Researcher: The target is a tetracyclin repressor-like C-terminal group 31 domain-containing protein from Janibacter.

Target sequence: MHLILESATKVVAAGGMRGLTHRAVDAEAGLSQGSTSGYLRTRLALVSALAEYIAAGLIDSVEALAGEQQAGESDAIVVEHALDLFAGWLREPEALLAKAELGQEAMRQPEVAEALEPARQRIEGIVGQIFVRAGVDDVQTSAQAIIAAMEGVLASALAKPAAEREAYVRGVGKRIITAFVPTVG

Starting minibinder: SRRRREEARRLIAELEDYIAEDSEDSLANGFVAAEAYAKRTGIGREELKRLARAAKRYFAAKRRGASDEELERLKAEIVRELRRFARKVREEAS

Folding the sequences together gives this model.
């Protein structure tokens, strides 16, 4: 299953959702034809499983960020930890591309949107907890806003040469994140 | 409705678990859950404002290095406001 979903990630990253077929996943994985359909019989099953797979990786990353937050840490240190997280995601660009494609599919297919919704809520809750500690107003909306903004920053970075991506995400991301996290005085 | 009552019961149980754990993490999670419920339903908005003020006072005091005694008093205020929010939710469920 892990090999199938990693291969599906690569297929989507290379050719978008139109390229995602059981046959393409088998070829990418080096599996015999029919192997993926043996586990995930329909296109909807394949797309939904991929959505859950990508979401689980994002949740793990955000949970790790939340776990690094310590009592009394300055806002500057919290911002740097968040920037390290985003910079880390740039080292797996296929997952970022696949996530963006799934987001577009969710606009047209309710079952994909339903598959992604629990992860969205969990990520918003984790970011919200960070914002409660930082004294941010309207925590839920602020979490939704920063998540949406950073998705845009990451997408823009992927259009740049690889050597420029991290500096771009750190520079632009810092400005966005500090707009939400109030400084003392 | 029955769905509304089920949602209220689930939230109240969640808040009670967070209060019982009584850690900074659990109380912050309680605030997040309360805010989400109030925004979705319109229930408990005034109680949410009181909870928000209590949370801000606690975390601001913590950032300033307040004494353990002061922090315990401020944390107890968060707990009281979470309980007040839960009580409002229970009263509005029918």
């Amino acid at each position: 299953m892990h090999l199938i979903l990693e291969s599906a990630t690569k297929v989507v990253a290379a050719g978008g959702m139109r390229g995602l077929t059981h046959r393409a996943v088998d070829a990418e994985a080096g599996l015999s034809q029919g192997s993926t359909s043996g586990y995930l019989r329909t296109r909807l099953a394949l797309v939904s499983a991929l959505a859950e797979y990508i979401a689980a990786g994002l949740i793990d990353s955000v949970e790790a960020l939340a776990g690094e937050q310590q009592a009394g840490e300055s806002d500057a240190i919290v911002v740097e930890h968040a920037l390290d997280l985003f910079a880390g995601w740039l080292r797996e660009p296929e997952a970022l591309l696949a996530k963006a494609e799934l987001g577009q599919e969710a606009m047209r297919q309710p079952e994909v949107a339903e598959a992604l919704e629990p992860a969205r809520q969990r990520i918003e809750g984790i970011v919200g907890q960070i914002f409660v500690r930082a004294g941010v107003d309207d925590v839920q909306t602020s979490a939704q806003a920063i998540i949406a903004a950073m998705e845009g920053v990451l997408a823009s970075a992927l259009a740049k040469p690889a050597a420029e991506r991290e500096a771009y995400v750190r520079g632009v991301g810092k400005r966005i994140i500090t707009a939400f996290v109030p400084t003392v005085g | 409705s029955r769905r509304r009552r089920e949602e209220a019961r689930r939230l109240i149980a969640e808040l009670e678990d967070y209060i019982a754990e009584d850690s900074e993490d659990s109380l912050a999670n309680g605030f997040v859950a309360a805010e989400a419920y109030a925004k979705r339903t319109g229930i408990g908005r005034e109680e949410l404002k009181r909870l928000a003020r209590a949370a801000k006072r606690y975390f601001a005091a913590k950032r300033r290095g307040a004494s353990d005694e002061e922090l315990e008093r401020l944390k107890a205020e968060i707990v009281r406001e979470l309980r007040r929010f839960a009580r409002k939710v229970r009263e509005e469920a029918s």

Modeller: All structures and binding effects discussed here are predicted by computation rather than measured.

Researcher: What do F31M in the binder's second helix and F59Y and R63K in its third do together?

Modeller: Predicted affinity falls sharply. In the starting design, both phenylalanines rest against target V132, F59 also meets target R133, and binder R63 hydrogen-bonds to the R133 backbone. The variant has no reliable placement on the target. Disturbing that patch may be the cause, but no single change can be blamed.

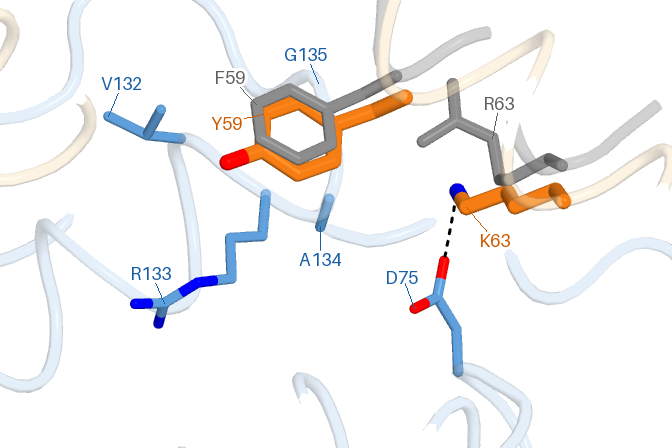
Binder changes R63K and F59Y near target V132, R133 and A134, with old side chains gray, new ones orange and target residues blue. Each close-up shows one of several predicted models, with close polar atoms joined by dashes; the text follows the consensus of the predictions, so the two can differ.

Researcher: What about F31H alone?

Modeller: It underperforms the starting design in silico. Histidine still touches target V132, and contacts appear between binder E35 and target D138 and between binder K56 and target G135. These don't explain the decline, though a more polar ring may suit this setting less well.

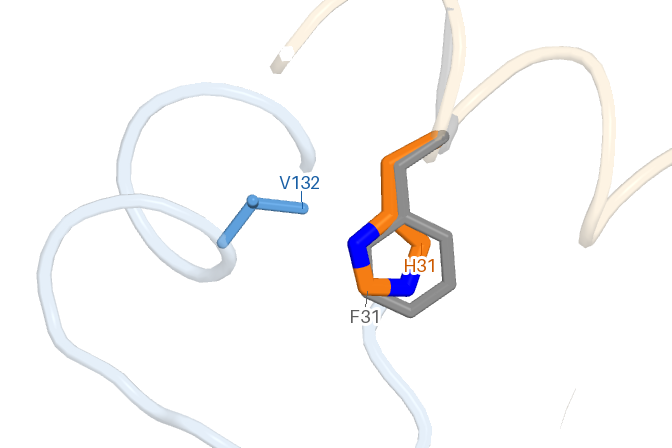
The binder's F31H change beside target V132.

Researcher: And E35P, a turn further along the second helix?

Modeller: That variant is far less likely to bind, by the model, and its position is uncertain. Binder E35 hydrogen-bonds to the backbone of target V139 and Q140, despite lying near the negative D138. Proline cannot make those bonds, and it probably distorts the helix as well.

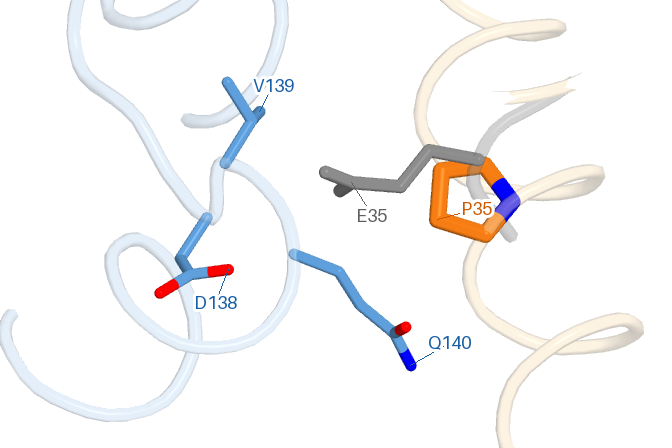
E35P on the binder, with target D138, V139 and Q140.

Researcher: How do N29Q, E35S and S94A fare?

Modeller: The modelled interface improves, making this the current lead. Binder Q29 lies against target Q129, which the shorter asparagine only grazes. S35 gives up the glutamate's backbone bonds and just brushes target Q140, but plausibly relieves repulsion from D138. Position 94, at the binder's tail, makes no lasting contact either way. Elsewhere, binder E24, D25 and V32 gain contact with target R133, Q70 and Q129 respectively, while D25 loses its backbone bond to Q129 and binder A28 eases off V132. The credit belongs to the combination.

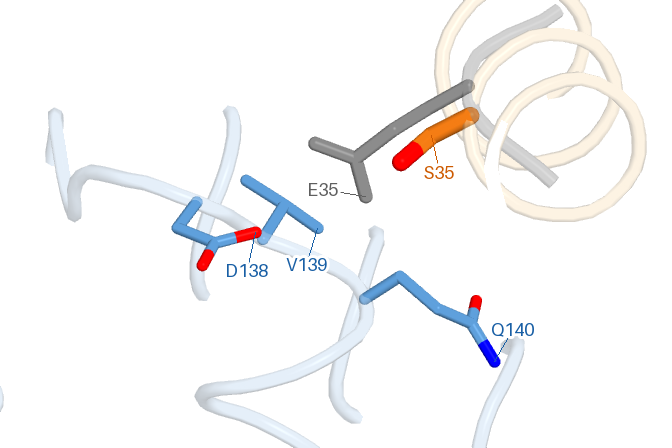
Binder change E35S beside target D138, V139 and Q140.

Researcher: What happens with D25A on that lead?

Modeller: Predicted affinity drops steeply, and no dependable binding arrangement emerges. Binder D25, in the second helix, touches target Q70 and forms a salt bridge with R133. Alanine has neither charge nor hydrogen-bonding atoms in its side chain, which suggests that a polar link to the arginine matters.

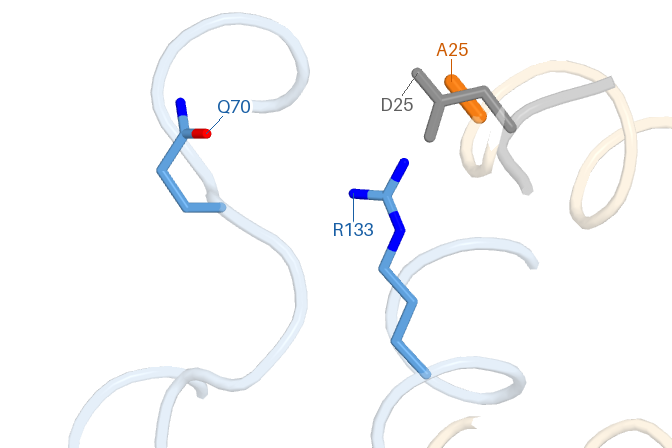
D25A on the binder, with target Q70 and R133.

Researcher: Suppose D25Q comes with K56L and F59D.

Modeller: The variant underperforms by a wide margin in silico, with no settled position. It removes the charges behind binder D25's salt bridge to target R133 and binder K56's to D137, in a target loop. It also puts a carboxylate where the F59 ring covers the target's nonpolar V132. Any of these could hurt.

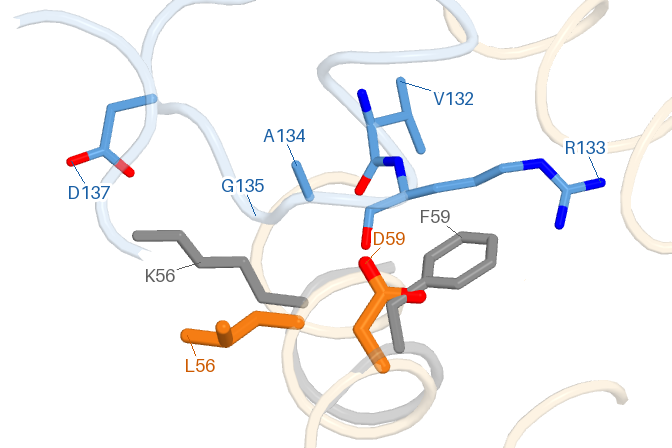
Binder changes F59D and K56L laid onto the earlier design's pose, near target V132, R133 and D137.

Researcher: What about E24S, K56A and F59L?

Modeller: Binding becomes much less likely, by the model, which cannot place the variant reliably. Binder E24 and K56 form salt bridges with target R133 and D137 respectively, and neither serine nor alanine can do that. Leucine keeps position 59 hydrophobic but lacks the broad ring that lies over target V132 and R133. The effects can't be separated.

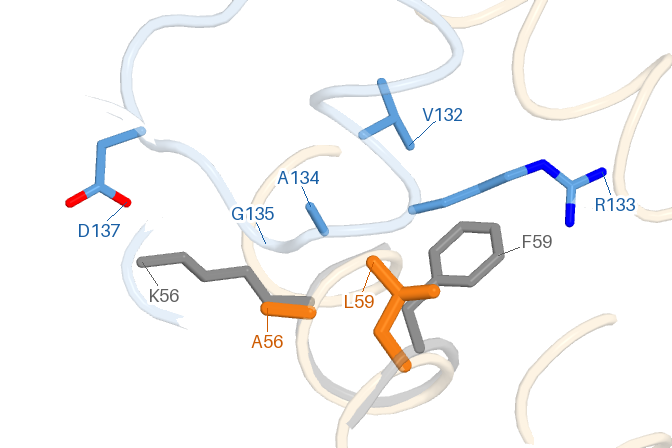
F59L and K56A overlaid on the earlier binder's pose, with target V132, R133 and D137.

Researcher: How does F31H behave on the current lead?

Modeller: Here predicted affinity rises, and the change is carried forward. Binder F31 touches target V132 and V139, while histidine keeps only V132. Hydrogen bonds appear from binder D25 to target Q70 and from binder S35 to the Q140 backbone, and K56 reaches target G135, although binder E24, D25 and R63 lose some packing.

The same change underperforms in the starting design, so its effect depends on the background. Perhaps having serine instead of glutamate a turn away, at 35, lets the helix settle differently.

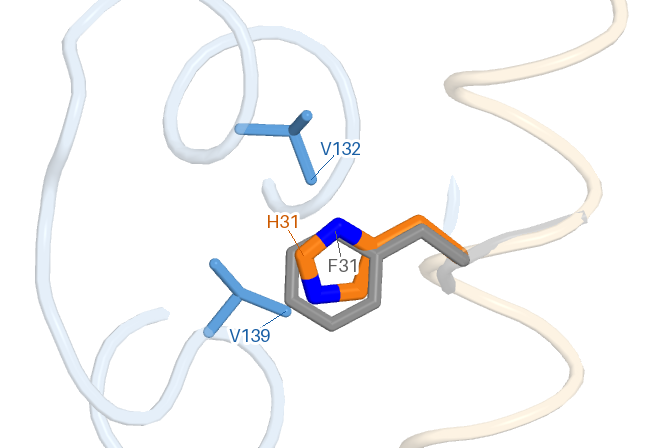
The binder's F31H change with target V132 and V139.

Researcher: What do A28Y, H31V and S35Y do to that face of the second helix?

Modeller: The modelled interface deteriorates badly, leaving no trustworthy pose. Binder A28 sits against target Q129 and V132, and S35 bonds to the Q140 backbone, so tyrosines may be too bulky for such close quarters. Valine at 31 also removes the ring that meets target V132.

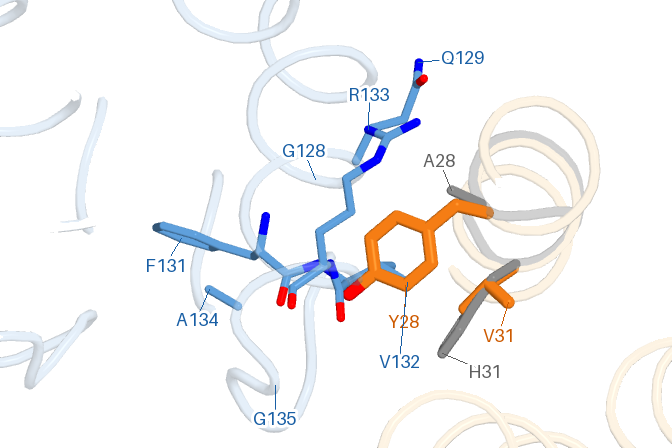
Binder changes A28Y and H31V laid onto the earlier design's pose, near target G128, Q129 and V132.

Researcher: And R63F by itself, in the third helix?

Modeller: It greatly underperforms the current lead in silico, and its placement is unresolved. Binder R63 donates a hydrogen bond to the backbone of target R133, which a phenyl ring cannot do. Because this change comes alone, it points directly to the arginine's importance, probably through that bond.

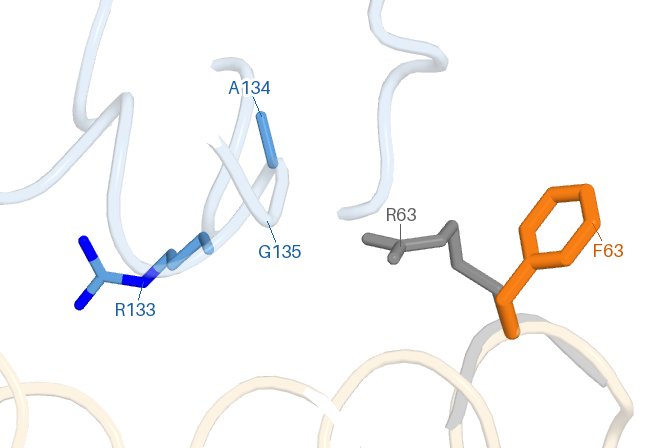
R63F overlaid on the earlier binder's pose, beside target R133, A134 and G135.

Researcher: What comes of Q29R, F59M and R63L?

Modeller: A large fall in predicted affinity, without a convincing pose. Leucine at 63 likewise cannot bond to the target's R133 backbone. Methionine replaces the ring over target V132 and R133, and arginine adds length and charge beside target Q129. Losing binder R63 might be enough, but the other changes may contribute.

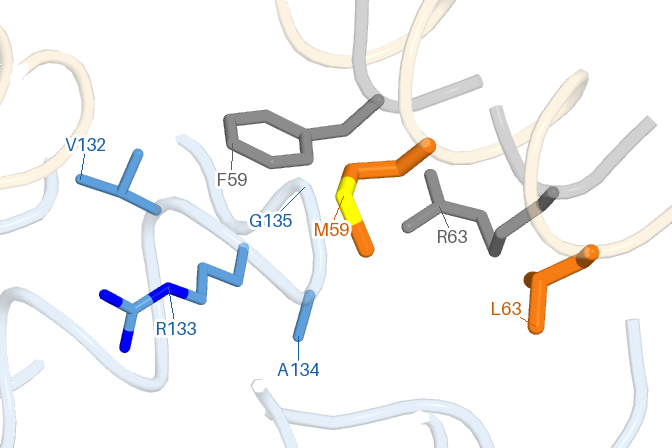
F59M and R63L on the binder, with target V132, R133 and G135.

Researcher: How about D25N with K39T, both in the second helix?

Modeller: This pair outperforms the current lead in silico and replaces it. Binder D25 has a hydrogen bond to target Q70 and a salt bridge to R133, whereas N25 simply hydrogen-bonds to R133. So a charge at 25 is dispensable here, and the alanine result may reflect the loss of a short polar group. T39 keeps the lysine's contact with target Q140 using a compact, neutral side chain. The contacts don't reveal which change helps.

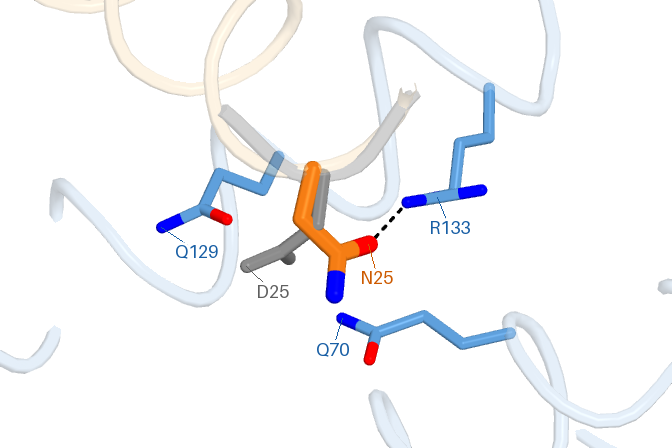
Binder change D25N among target Q70, Q129 and R133.

Researcher: What does E24K do next door?

Modeller: It makes the design less likely to bind, by the model. Binder E24 lies along target R133 and forms a salt bridge with it, while lysine only skims Q70. Reversing the charge presumably turns attraction to the arginine into repulsion, and the glutamate stays.

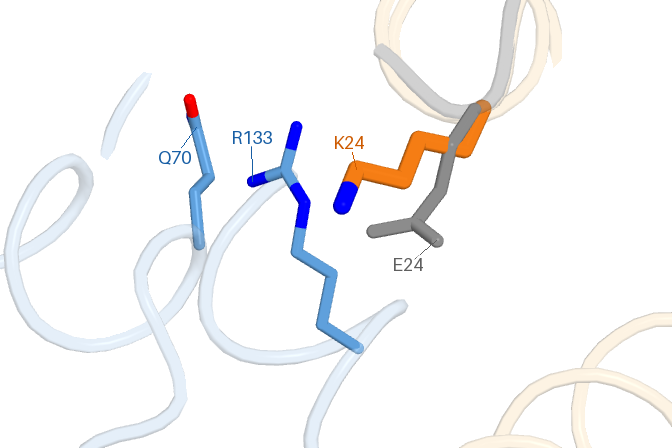
E24K on the binder, with target Q70 and R133.

Researcher: And A28V, Q29L and R53E together?

Modeller: Predicted affinity rises, and all three join the current lead. In the preceding lead, binder A28 and Q29 make only glancing contact. V28 now nestles against target Q129, V132 and R133, and L29 leans on Q129, so modest hydrophobic bulk seems to fill spare room. In the third helix, R53 has no stable contact, while E53 sits near the target's like-charged D137. That looks unfavorable, but its own effect isn't isolated.

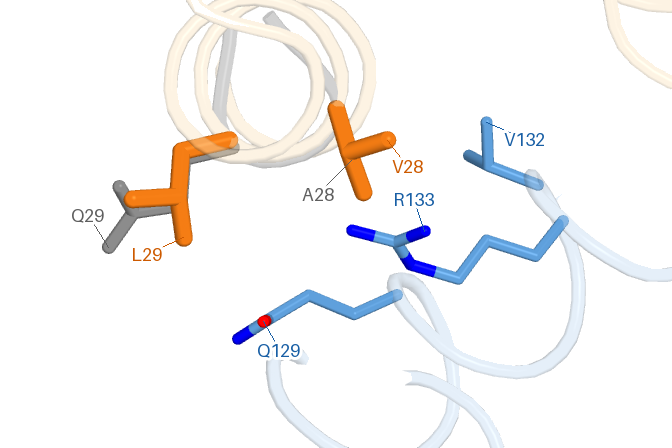
Binder changes A28V and Q29L beside target Q129, V132 and R133.

Researcher: What is the result of N25V, L29A and A55V?

Modeller: The modelled interface deteriorates severely. Binder V25 loses the hydrogen bond to target R133 and merely grazes it, and A29 no longer holds contact with Q129. Position 55, in the third helix, only brushes target V132 with either side chain. Binder F59 leaves V132 and, along with K62, meets target A71, while R63 meets target G72. This suggests that the binder shifts when its second helix loses grip.

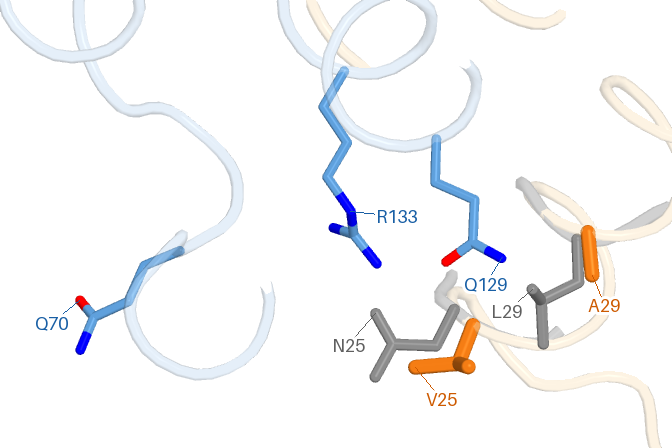
N25V and L29A on the binder, with target Q70, Q129 and R133.

Researcher: What about V32N and K56Y?

Modeller: By the model, that variant is far less likely to bind, and it finds no secure position. Binder V32 fits against target G125, G128 and Q129, where the glycines leave the helix surface exposed. Polar asparagine is probably costly to bury there. Tyrosine at 56 replaces a lysine that touches target G135 and pairs with D137. Either change could be responsible.

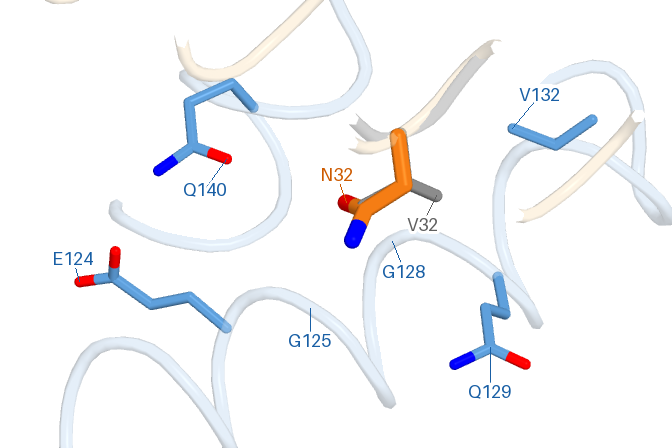
Binder change V32N laid onto the earlier design's pose, near target G125, G128 and Q129.

Researcher: Which design comes out best overall?

Modeller: The one carrying D25N, A28V, N29L, F31H, E35S, K39T, R53E and S94A relative to the start. It far outperforms the starting design in silico, and its interface is predicted with confidence.

Final sequence: SRRRREEARRLIAELEDYIAEDSENSLVLGHVAASAYATRTGIGREELKRLAEAAKRYFAAKRRGASDEELERLKAEIVRELRRFARKVREEAA

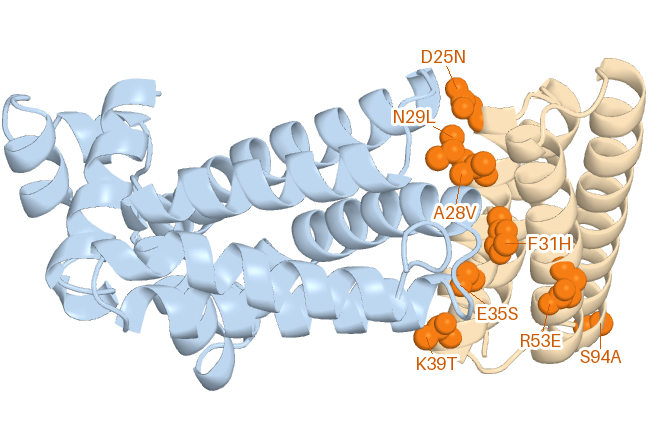
The whole final complex, with the target pale blue, the binder pale orange and side chains that differ from the start as orange spheres.

Researcher: So what does this target want from a binder?

Modeller: The predictions favor a snug, mostly nonpolar cover for the target helix bearing G125, G128, Q129, V132 and R133. Binder V28, L29 and V32 supply moderate hydrophobic bulk, and the rings of H31 and F59 meet V132. The better ring at 31 depends on its background, and F59 is only ever changed alongside other residues.

Around that core, they favor polar partners for target R133: an acid at binder position 24, a short hydrogen-bonding side chain at 25, and arginine at 63 to reach the backbone. In the best design, binder K56 also pairs with target D137, while the small, neutral S35 and T39 lie against Q140.

They argue against proline at 35, a positive charge at 24, and nonpolar replacements at 25 or 63. Less directly, since the evidence comes from combined changes, they discourage large aromatics at 28 and 35, a polar residue at 32, and giving up K56 or F59.